The target is the thioredoxin-like negative regulator of GroEL from Pseudoteredinibacter isoporae.

Target sequence: MSNRLIELSKSGHTSNPPLLLLWFSAQWCGPCRTMIPVFNQAQDSYAEVMNIIKVDVDQEQQLVSEFGIRAVPSFVLVGPNGVVDSRSGLAGYEELSQWFDHHLATFQN

Starting nanobody binder, numbered sequentially along the chain: QVQLQESGGGLVQPGGSLRLSCAASGSDFSKYILGWYRQPPGKQREWVATILPDGTIEYADSVKGRFAISRDNAKNTVYLQMNDLKPEDTAVYYCNAIRHGRLSWGQGTQVTVSS

Modelled complex:
């Protein structure tokens, strides 16, 4: 885990959650902008179980390289033992929340 | 809010079988991710099996081929069929339900595998 990732994980509003979600986006990305309501809903719904961190690919080149991000929006789930899963592309809240919930179900808490 | 109640636990000899049930009350059960967990004596709770709304199923390596999870949405019930039981399967078994980051847990049912 890079020093930058460690620094970002400390800025979440929930201490010590089981999952960390990196939500890669860019200002020039139309689909990313349409997902702002989905991001806000996920922040609200998952506040106690997941830190969701928006990563601007133009400002976080180290993280982009580290996770091999080739398109936005992209999503990387990080658990206690490293990367759990990743996906890319536009998604609705129900689709994304089922993906989150699936991985939350497999962690022991 | 989903409320969950487990049943079907008990004492069984090694090699035996048990079927656990977990009844849910409240909202639409069909949209939840459902799972079984267990807490062996003196150990932390551990994941056993998960069934997704689309029917996708996953098992912990220690129970693959011996346990089968299933759901009956009409009865708001999730099941765990446990076959070829071993002493290390002794635990309190809990079901859970997850939707939109919200976890609901049952009270647990004791399973004891002993000769």
């Amino acid at each position: 885990m890079s020093n930058r990732l460690i620094e970002l994980s400390k800025s979440g509003h929930t201490s010590n959650p089981p999952l960390l979600l990196l939500w890669f986006s860019a200002q020039w990305c139309g689909p990313c902008r349409t997902m702002i309501p989905v991001f806000n809903q996920a922040q609200d719904s998952y506040a106690e179980v997941m830190n969701i961190i928006k990563v601007d690919v133009d400002q976080e080149q180290q993280l982009v390289s580290e996770f091999g991000i080739r398109a936005v929006p992209s999503f990387v789930l990080v658990g206690p033992n490293g990367v759990v899963d990743s996906r890319s592309g536009l998604a609705g809240y129900e689709e994304l929340s089922q993906w989150f919930d699936h991985h939350l179900a497999t962690f022991q808490n | 809010q989903v409320q969950l109640q487990e049943s079907g636990g008990g004492l069984v000899q090694p090699g035996g079988s048990l079927r656990l049930s977990c009844a849910a009350s409240g909202s639409d059960f069909s949209k939840y991710i459902l799972g079984w967990y267990r807490q062996p004596p003196g150990k932390q709770r551990e994941w056993v099996a998960t069934i997704l709304p689309d029917g996708t199923i996953e098992y912990a390596d220690s129970v693959k081929g011996r346990f089968a999870i299933s759901r009956d949405n009409a009865k708001n019930t999730v099941y765990l069929q446990m076959n070829d039981l071993k002493p290390e399967d002794t635990a309190v078994y809990y079901c859970n339900a997850i939707r939109h980051g919200r976890l609901s847990w049952g009270q647990g049912t004791q399973v004891t595998v002993s000769s």

Every structure and binding effect described here is predicted by computation rather than measured.

## Mutant 1

Are two edits to the starting binder, G to W at position 101 and L to M at position 103, likely to strengthen binding? No, they probably weaken it greatly, and the starting design remains the current lead.

Both positions lie in the CDR3 loop. The binder's G101 hydrogen-bonds through its backbone to the target's Y46 and D101, while its L103 has no lasting contact. The mutant cannot be placed on the target with confidence. A bulky tryptophan may not fit where the backbone approaches so closely, but this pair cannot assign the loss to either edit.

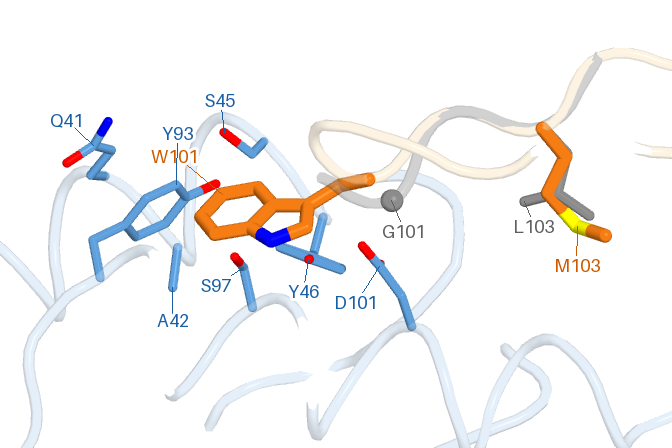
G to W at 101 and L to M at 103, laid onto the earlier pose near the target's Y46 and D101, with old side chains gray, new ones orange and target residues blue. Each close-up shows one of several predicted models, with close polar atoms joined by dashes; the discussion ignores those that don't recur across predictions.

## Mutant 2

Is predicted binding lower or higher after L to G at position 52? Neither; it is essentially the same, and the current lead stays.

The binder's L52, in CDR2, rests against the target's H102. Glycine has no side chain and gives up that contact, while the binder's framework residue Y37 gains one with the target's Q108. Either the leucine contributes little or the new contact makes up for it.

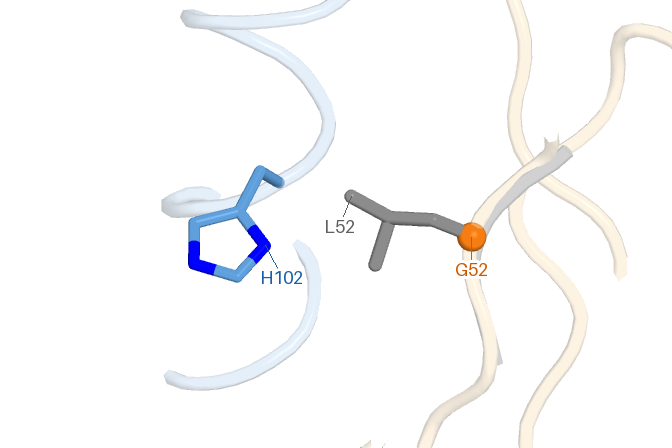
L to G at 52, with the target's H102.

## Mutant 3

What binding outcome is expected from E to D at position 58 together with L to R at position 103? Binding is likely improved, and this mutant becomes the current lead.

In CDR2, the binder's E58 both hydrogen-bonds to the target's H102 and lies against it. The shorter aspartate keeps only the hydrogen bond. At binder position 103, where leucine had no steady partner, arginine donates a hydrogen bond to the backbone of the target's L104. Its long, polar side chain suits the carbonyls exposed near a helix end, although this mutant does not show which edit is responsible for the gain.

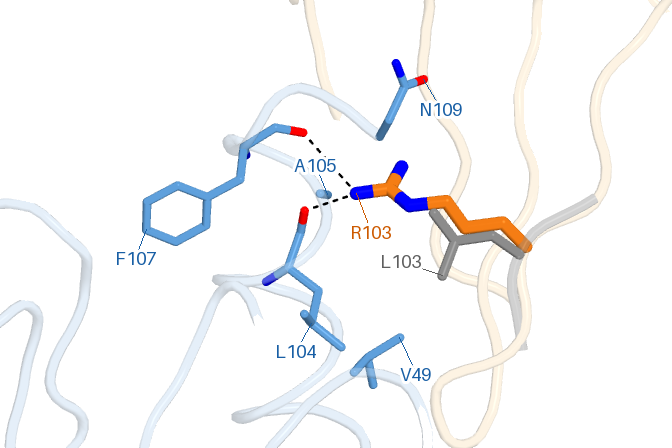
L to R at 103, with the target's V49, L104, A105, F107 and N109.

## Mutant 4

Would H to R at position 100 give a better predicted binder than the current lead? No, it is a setback, and histidine stays.

The binder's H100, in CDR3, sits against the target's Y93, hydrogen-bonds to its E94 and uses its backbone to bond to its D101. Arginine keeps all these partners and turns the E94 link into a salt bridge. That looks favorable, so the contacts do not explain the loss. The compact ring may simply fit better than a long, flexible chain.

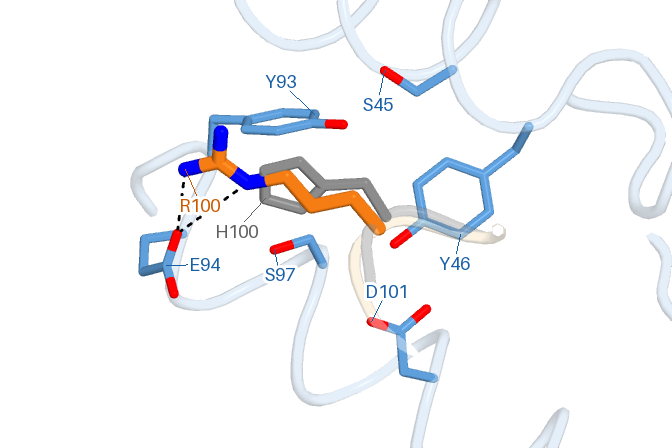
H to R at 100, with target residues including Y93, E94 and D101.

## Mutant 5

Is R to F at position 99 likely to strengthen binding? No, it probably weakens it severely, and the edit is dropped.

The binder's R99, also in CDR3, forms a salt bridge with the target's E94. With phenylalanine there, no reliable complex emerges. An uncharged aromatic ring cannot pair with a carboxylate, which suggests that the charge pair helps anchor the loop.

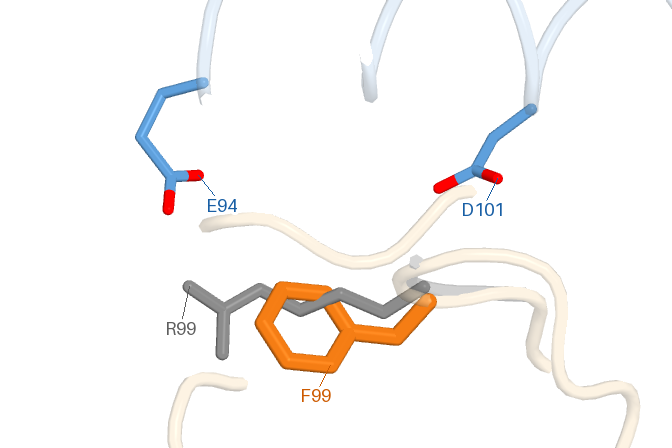
R to F at 99, with the target's E94 and D101.

## Mutant 6

Does predicted binding fall or rise after I to P at position 33? It stays about level, so the current lead is unchanged.

The binder's I33, in CDR1, leans on the target's D101 and H102, whereas proline meets the target's D101 and A105. Elsewhere, the binder's Y37 loses its hydrogen bond to the target's A105 backbone, the binder's W47 leaves the target's T106, and the binder's D58 loses its bond to the target's H102. The contacts do not reveal why these losses cost so little.

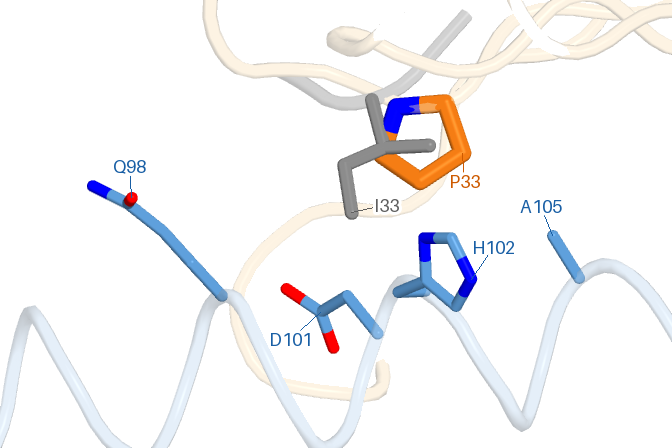
I to P at 33, with the target's Q98, D101, H102 and A105.

## Mutant 7

What is expected of L to G at position 52, now made in the current lead with its D58 and R103? Binding is likely comparable, and leucine is retained.

The contact between binder position 52 and the target's H102 disappears again, this time with nothing gained elsewhere. The simplest inference is that this leucine touches the target without adding much to binding.

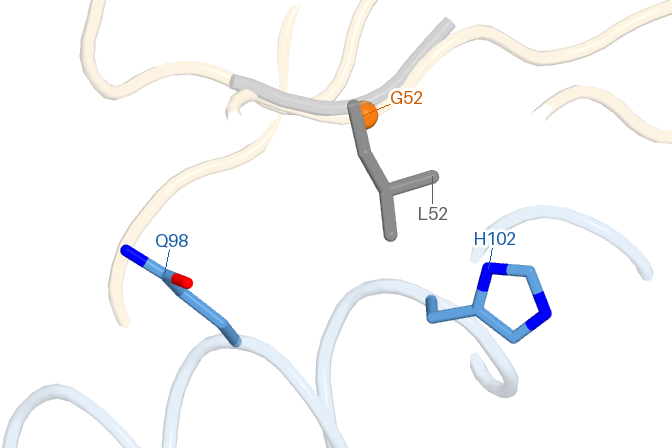
L to G at 52, with the target's Q98 and H102.

## Mutant 8

Would I to V at position 33 plus R to H at position 103 improve on the current lead? No, it is predicted to be a lateral change, and neither edit is kept.

At binder position 33, the smaller valine still reaches the target's D101 but no longer its H102. At binder position 103, histidine loses the hydrogen bond that arginine makes to the target's L104 backbone and finds no regular partner. Both edits could be harmless, or one could offset the other.

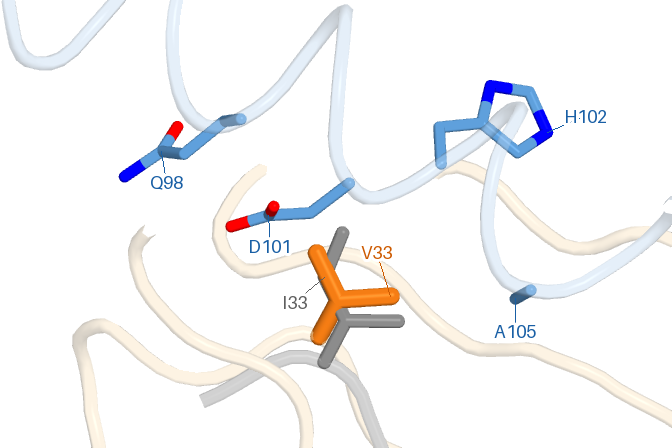
I to V at 33, with the target's Q98, D101, H102 and A105.

## Mutant 9

Is D to S at position 58 likely to strengthen binding? No, it probably weakens it a great deal, and the current lead stands.

The binder's D58 hydrogen-bonds to the target's H102, and the serine mutant has no dependable placement on the target. Serine can form hydrogen bonds, but it is shorter and uncharged. Since both glutamate and aspartate engage this histidine, a carboxylate seems to be what matters.

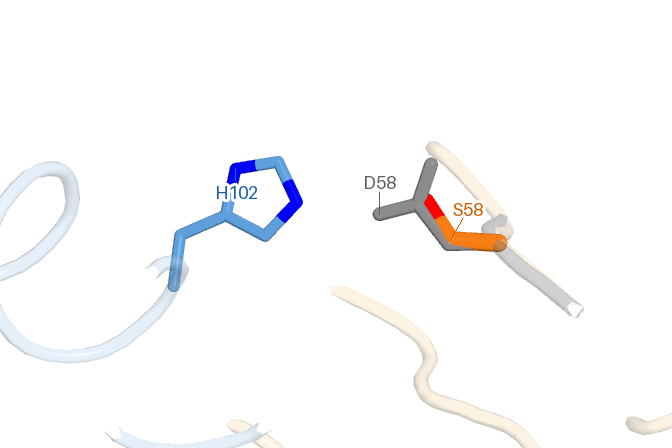
D to S at 58, laid onto the earlier pose beside the target's H102.

## Mutant 10

Is modelled binding lower or higher after D to F at position 58? It is much lower, so aspartate remains.

The hydrogen bond to the target's H102 is gone. The binder adopts a different pose, with its F58 against the target's P18, outside the original site. A large nonpolar ring thus replaces the acid no better than a small hydroxyl does, supporting the inference that the carboxylate helps orient the binder.

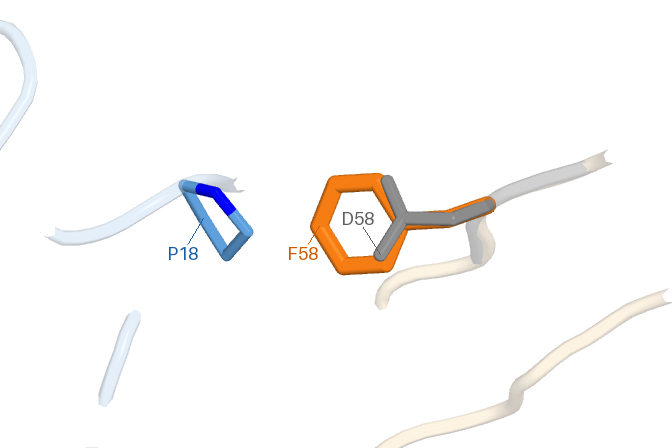
D to F at 58, with the old binder laid onto the new pose and the target's P18 drawn.

## Mutant 11

How is I to T at position 33 expected to compare with the current lead? Binding is likely improved, and this mutant takes over as the current lead.

Where the binder's I33 lies against the target's D101 and H102, threonine only grazes the target's D101. Meanwhile, the binder's Y37 and T50 gain close contact with the target's A105. A small polar residue may sit more comfortably beside the aspartate and let its neighbors settle onto the helix. Size alone is a doubtful explanation, since proline brings no gain, nor does valine in its paired mutant.

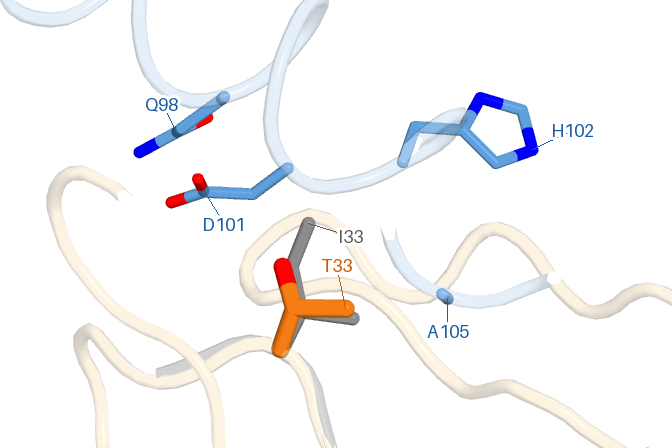
I to T at 33, with the target's Q98, D101, H102 and A105.

## Mutant 12

Would I to L at position 98 make a better predicted binder? Yes, it is an improvement, and it is carried forward in the current lead.

In CDR3, the binder's I98 contacts the target's D101 and A105. Leucine keeps these and also reaches the target's L104. The side chains are equal in size, but leucine branches farther from the backbone, which plausibly fits this largely nonpolar patch of helix better.

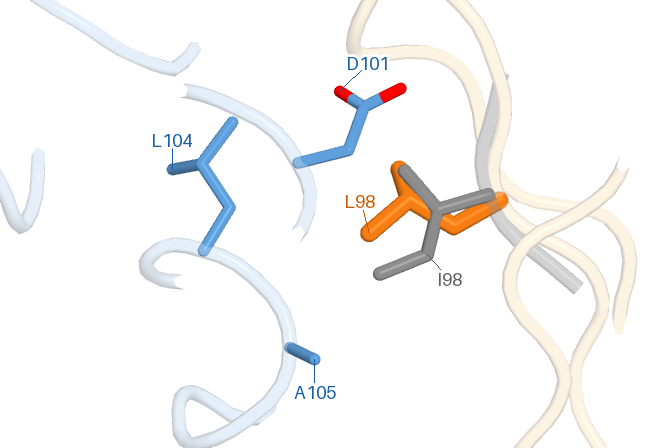
I to L at 98, with the target's D101, L104 and A105.

## Mutant 13

Is R to N at position 99 likely to strengthen binding? No, it probably weakens it, and arginine is kept.

The salt bridge from the binder's R99 to the target's E94 is lost, and asparagine only brushes the target's D101. This polar replacement costs less than phenylalanine did in an earlier design, but both results suggest that the position needs reach and positive charge.

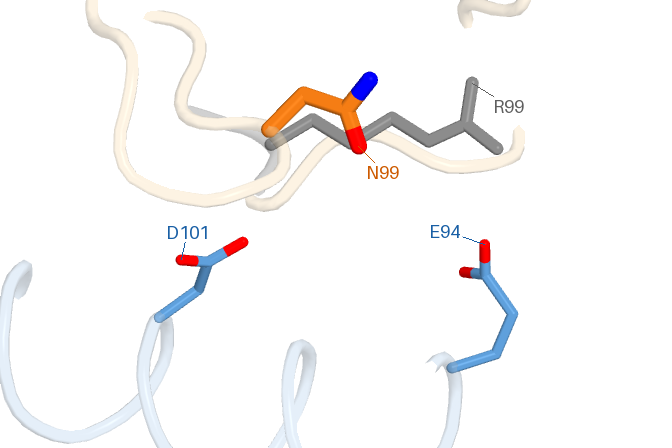
R to N at 99, with the target's E94 and D101.

## Mutant 14

Is predicted binding lower or higher after G to F at position 101? It is far lower, and the current lead is unchanged.

The binder's G101 makes backbone hydrogen bonds to the target's Y46 and D101, but the phenylalanine mutant yields no trustworthy complex. Here the edit stands alone, so a large side chain at this position is enough to cause the loss. It probably crowds the target or distorts the loop.

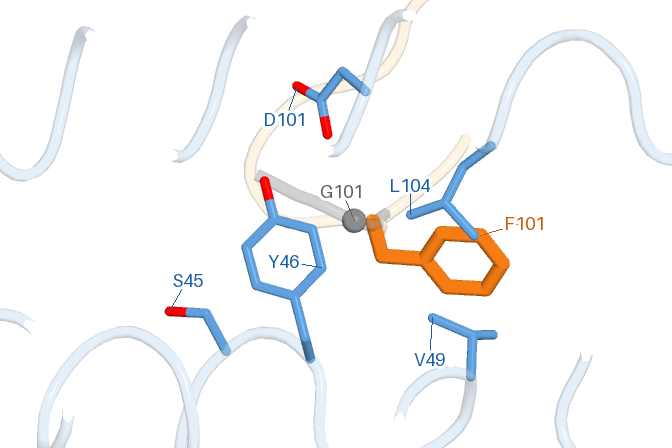
G to F at 101, with the target's S45, Y46, V49, D101 and L104.

## Mutant 15

What outcome is expected from R to L at position 103, which restores the starting residue? Binding is likely impaired, so arginine stays.

In the current lead, the binder's R103 hydrogen-bonds to the backbone of the target's L104 and F107 and lies along its N109. Leucine cannot make those bonds and instead touches the target's Q108. The binder's Y37 also gains contact with that glutamine, and its R45 meets the target's N109 and bonds to its backbone, but these gains evidently fall short.

This isolates a benefit of arginine over leucine. The neutral outcome with histidine comes from a paired edit in an earlier design, where arginine bonded only to the target's L104, so its value may depend on context.

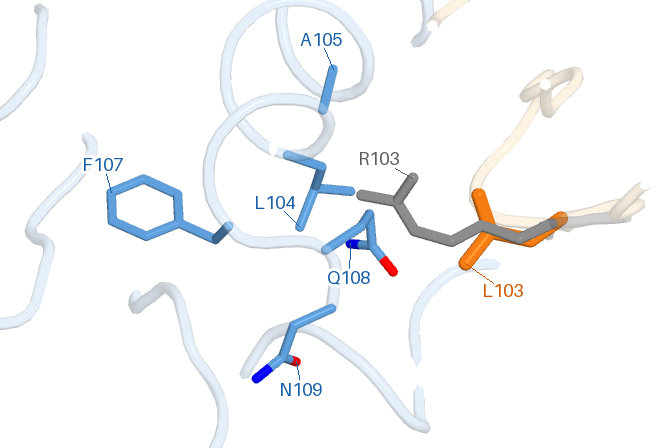
R to L at 103, with the target's L104, A105, F107, Q108 and N109.

## Mutant 16

Would G to V at position 101 improve on the current lead? No, it is predicted to be a major setback, and glycine stays.

The binder's G101 holds its backbone against the target's Y46 and D101, whereas the valine mutant gives no convincing pose. Valine is much smaller than phenylalanine or tryptophan, yet it too is poorly tolerated. There may be little room for a side chain, or the loop may need a backbone shape that glycine adopts most easily.

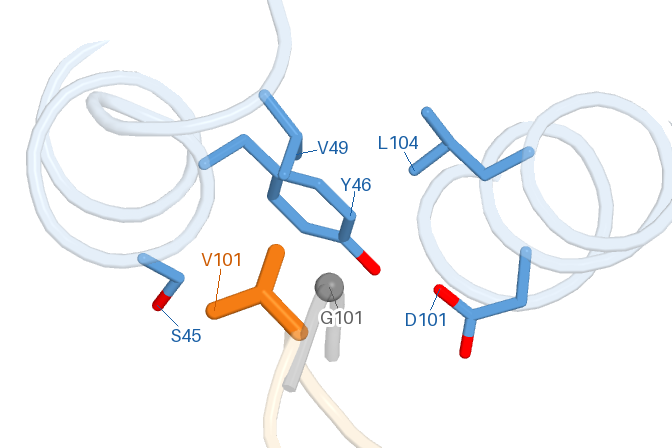
G to V at 101, with the target's S45, Y46, V49, D101 and L104.

## The final design

The best design overall is mutant 12, which carries I to T at position 33, E to D at position 58, I to L at position 98 and L to R at position 103. Its predicted binding is far better than that of the start, and its interface is modelled with confidence.

Final sequence: QVQLQESGGGLVQPGGSLRLSCAASGSDFSKYTLGWYRQPPGKQREWVATILPDGTIDYADSVKGRFAISRDNAKNTVYLQMNDLKPEDTAVYYCNALRHGRRSWGQGTQVTVSS

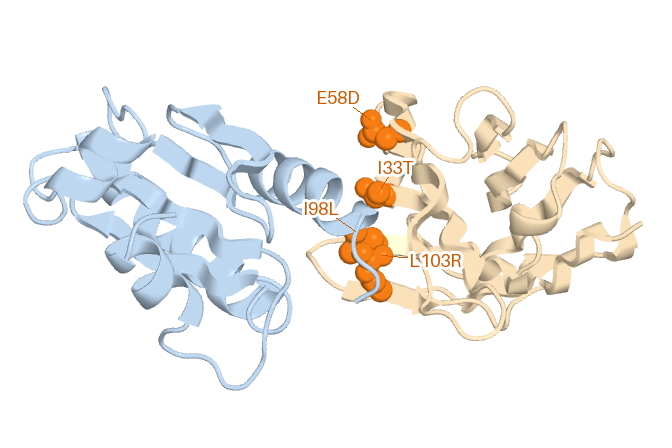
The whole final complex, with the target pale blue, the binder pale orange and side chains that differ from the start as orange spheres.

## What this target wants

The predictions favor a binder that grips the target's last helix and the tail beyond it, chiefly through CDR3. There they favor leucine at 98 against the target's L104 and A105, arginine at 99 paired with its E94, histidine at 100 beside its Y93 and E94, and glycine at 101 for a close backbone approach to its Y46 and D101. Arginine at binder position 103 suits the backbone at the helix end.

Outside CDR3, they favor an acid at binder position 58 facing the target's H102, and a small polar threonine at 33. The binder's Y37, W47 and T50 cover the target's A105 and T106, though their importance is not tested directly. Its L52 appears dispensable.

The predictions weigh most heavily against branched or aromatic side chains at binder position 101, removing the acid at 58, and phenylalanine at 99. Asparagine at 99, arginine at 100 and leucine at 103 are also disfavored, even where the replacement offers an attractive new contact.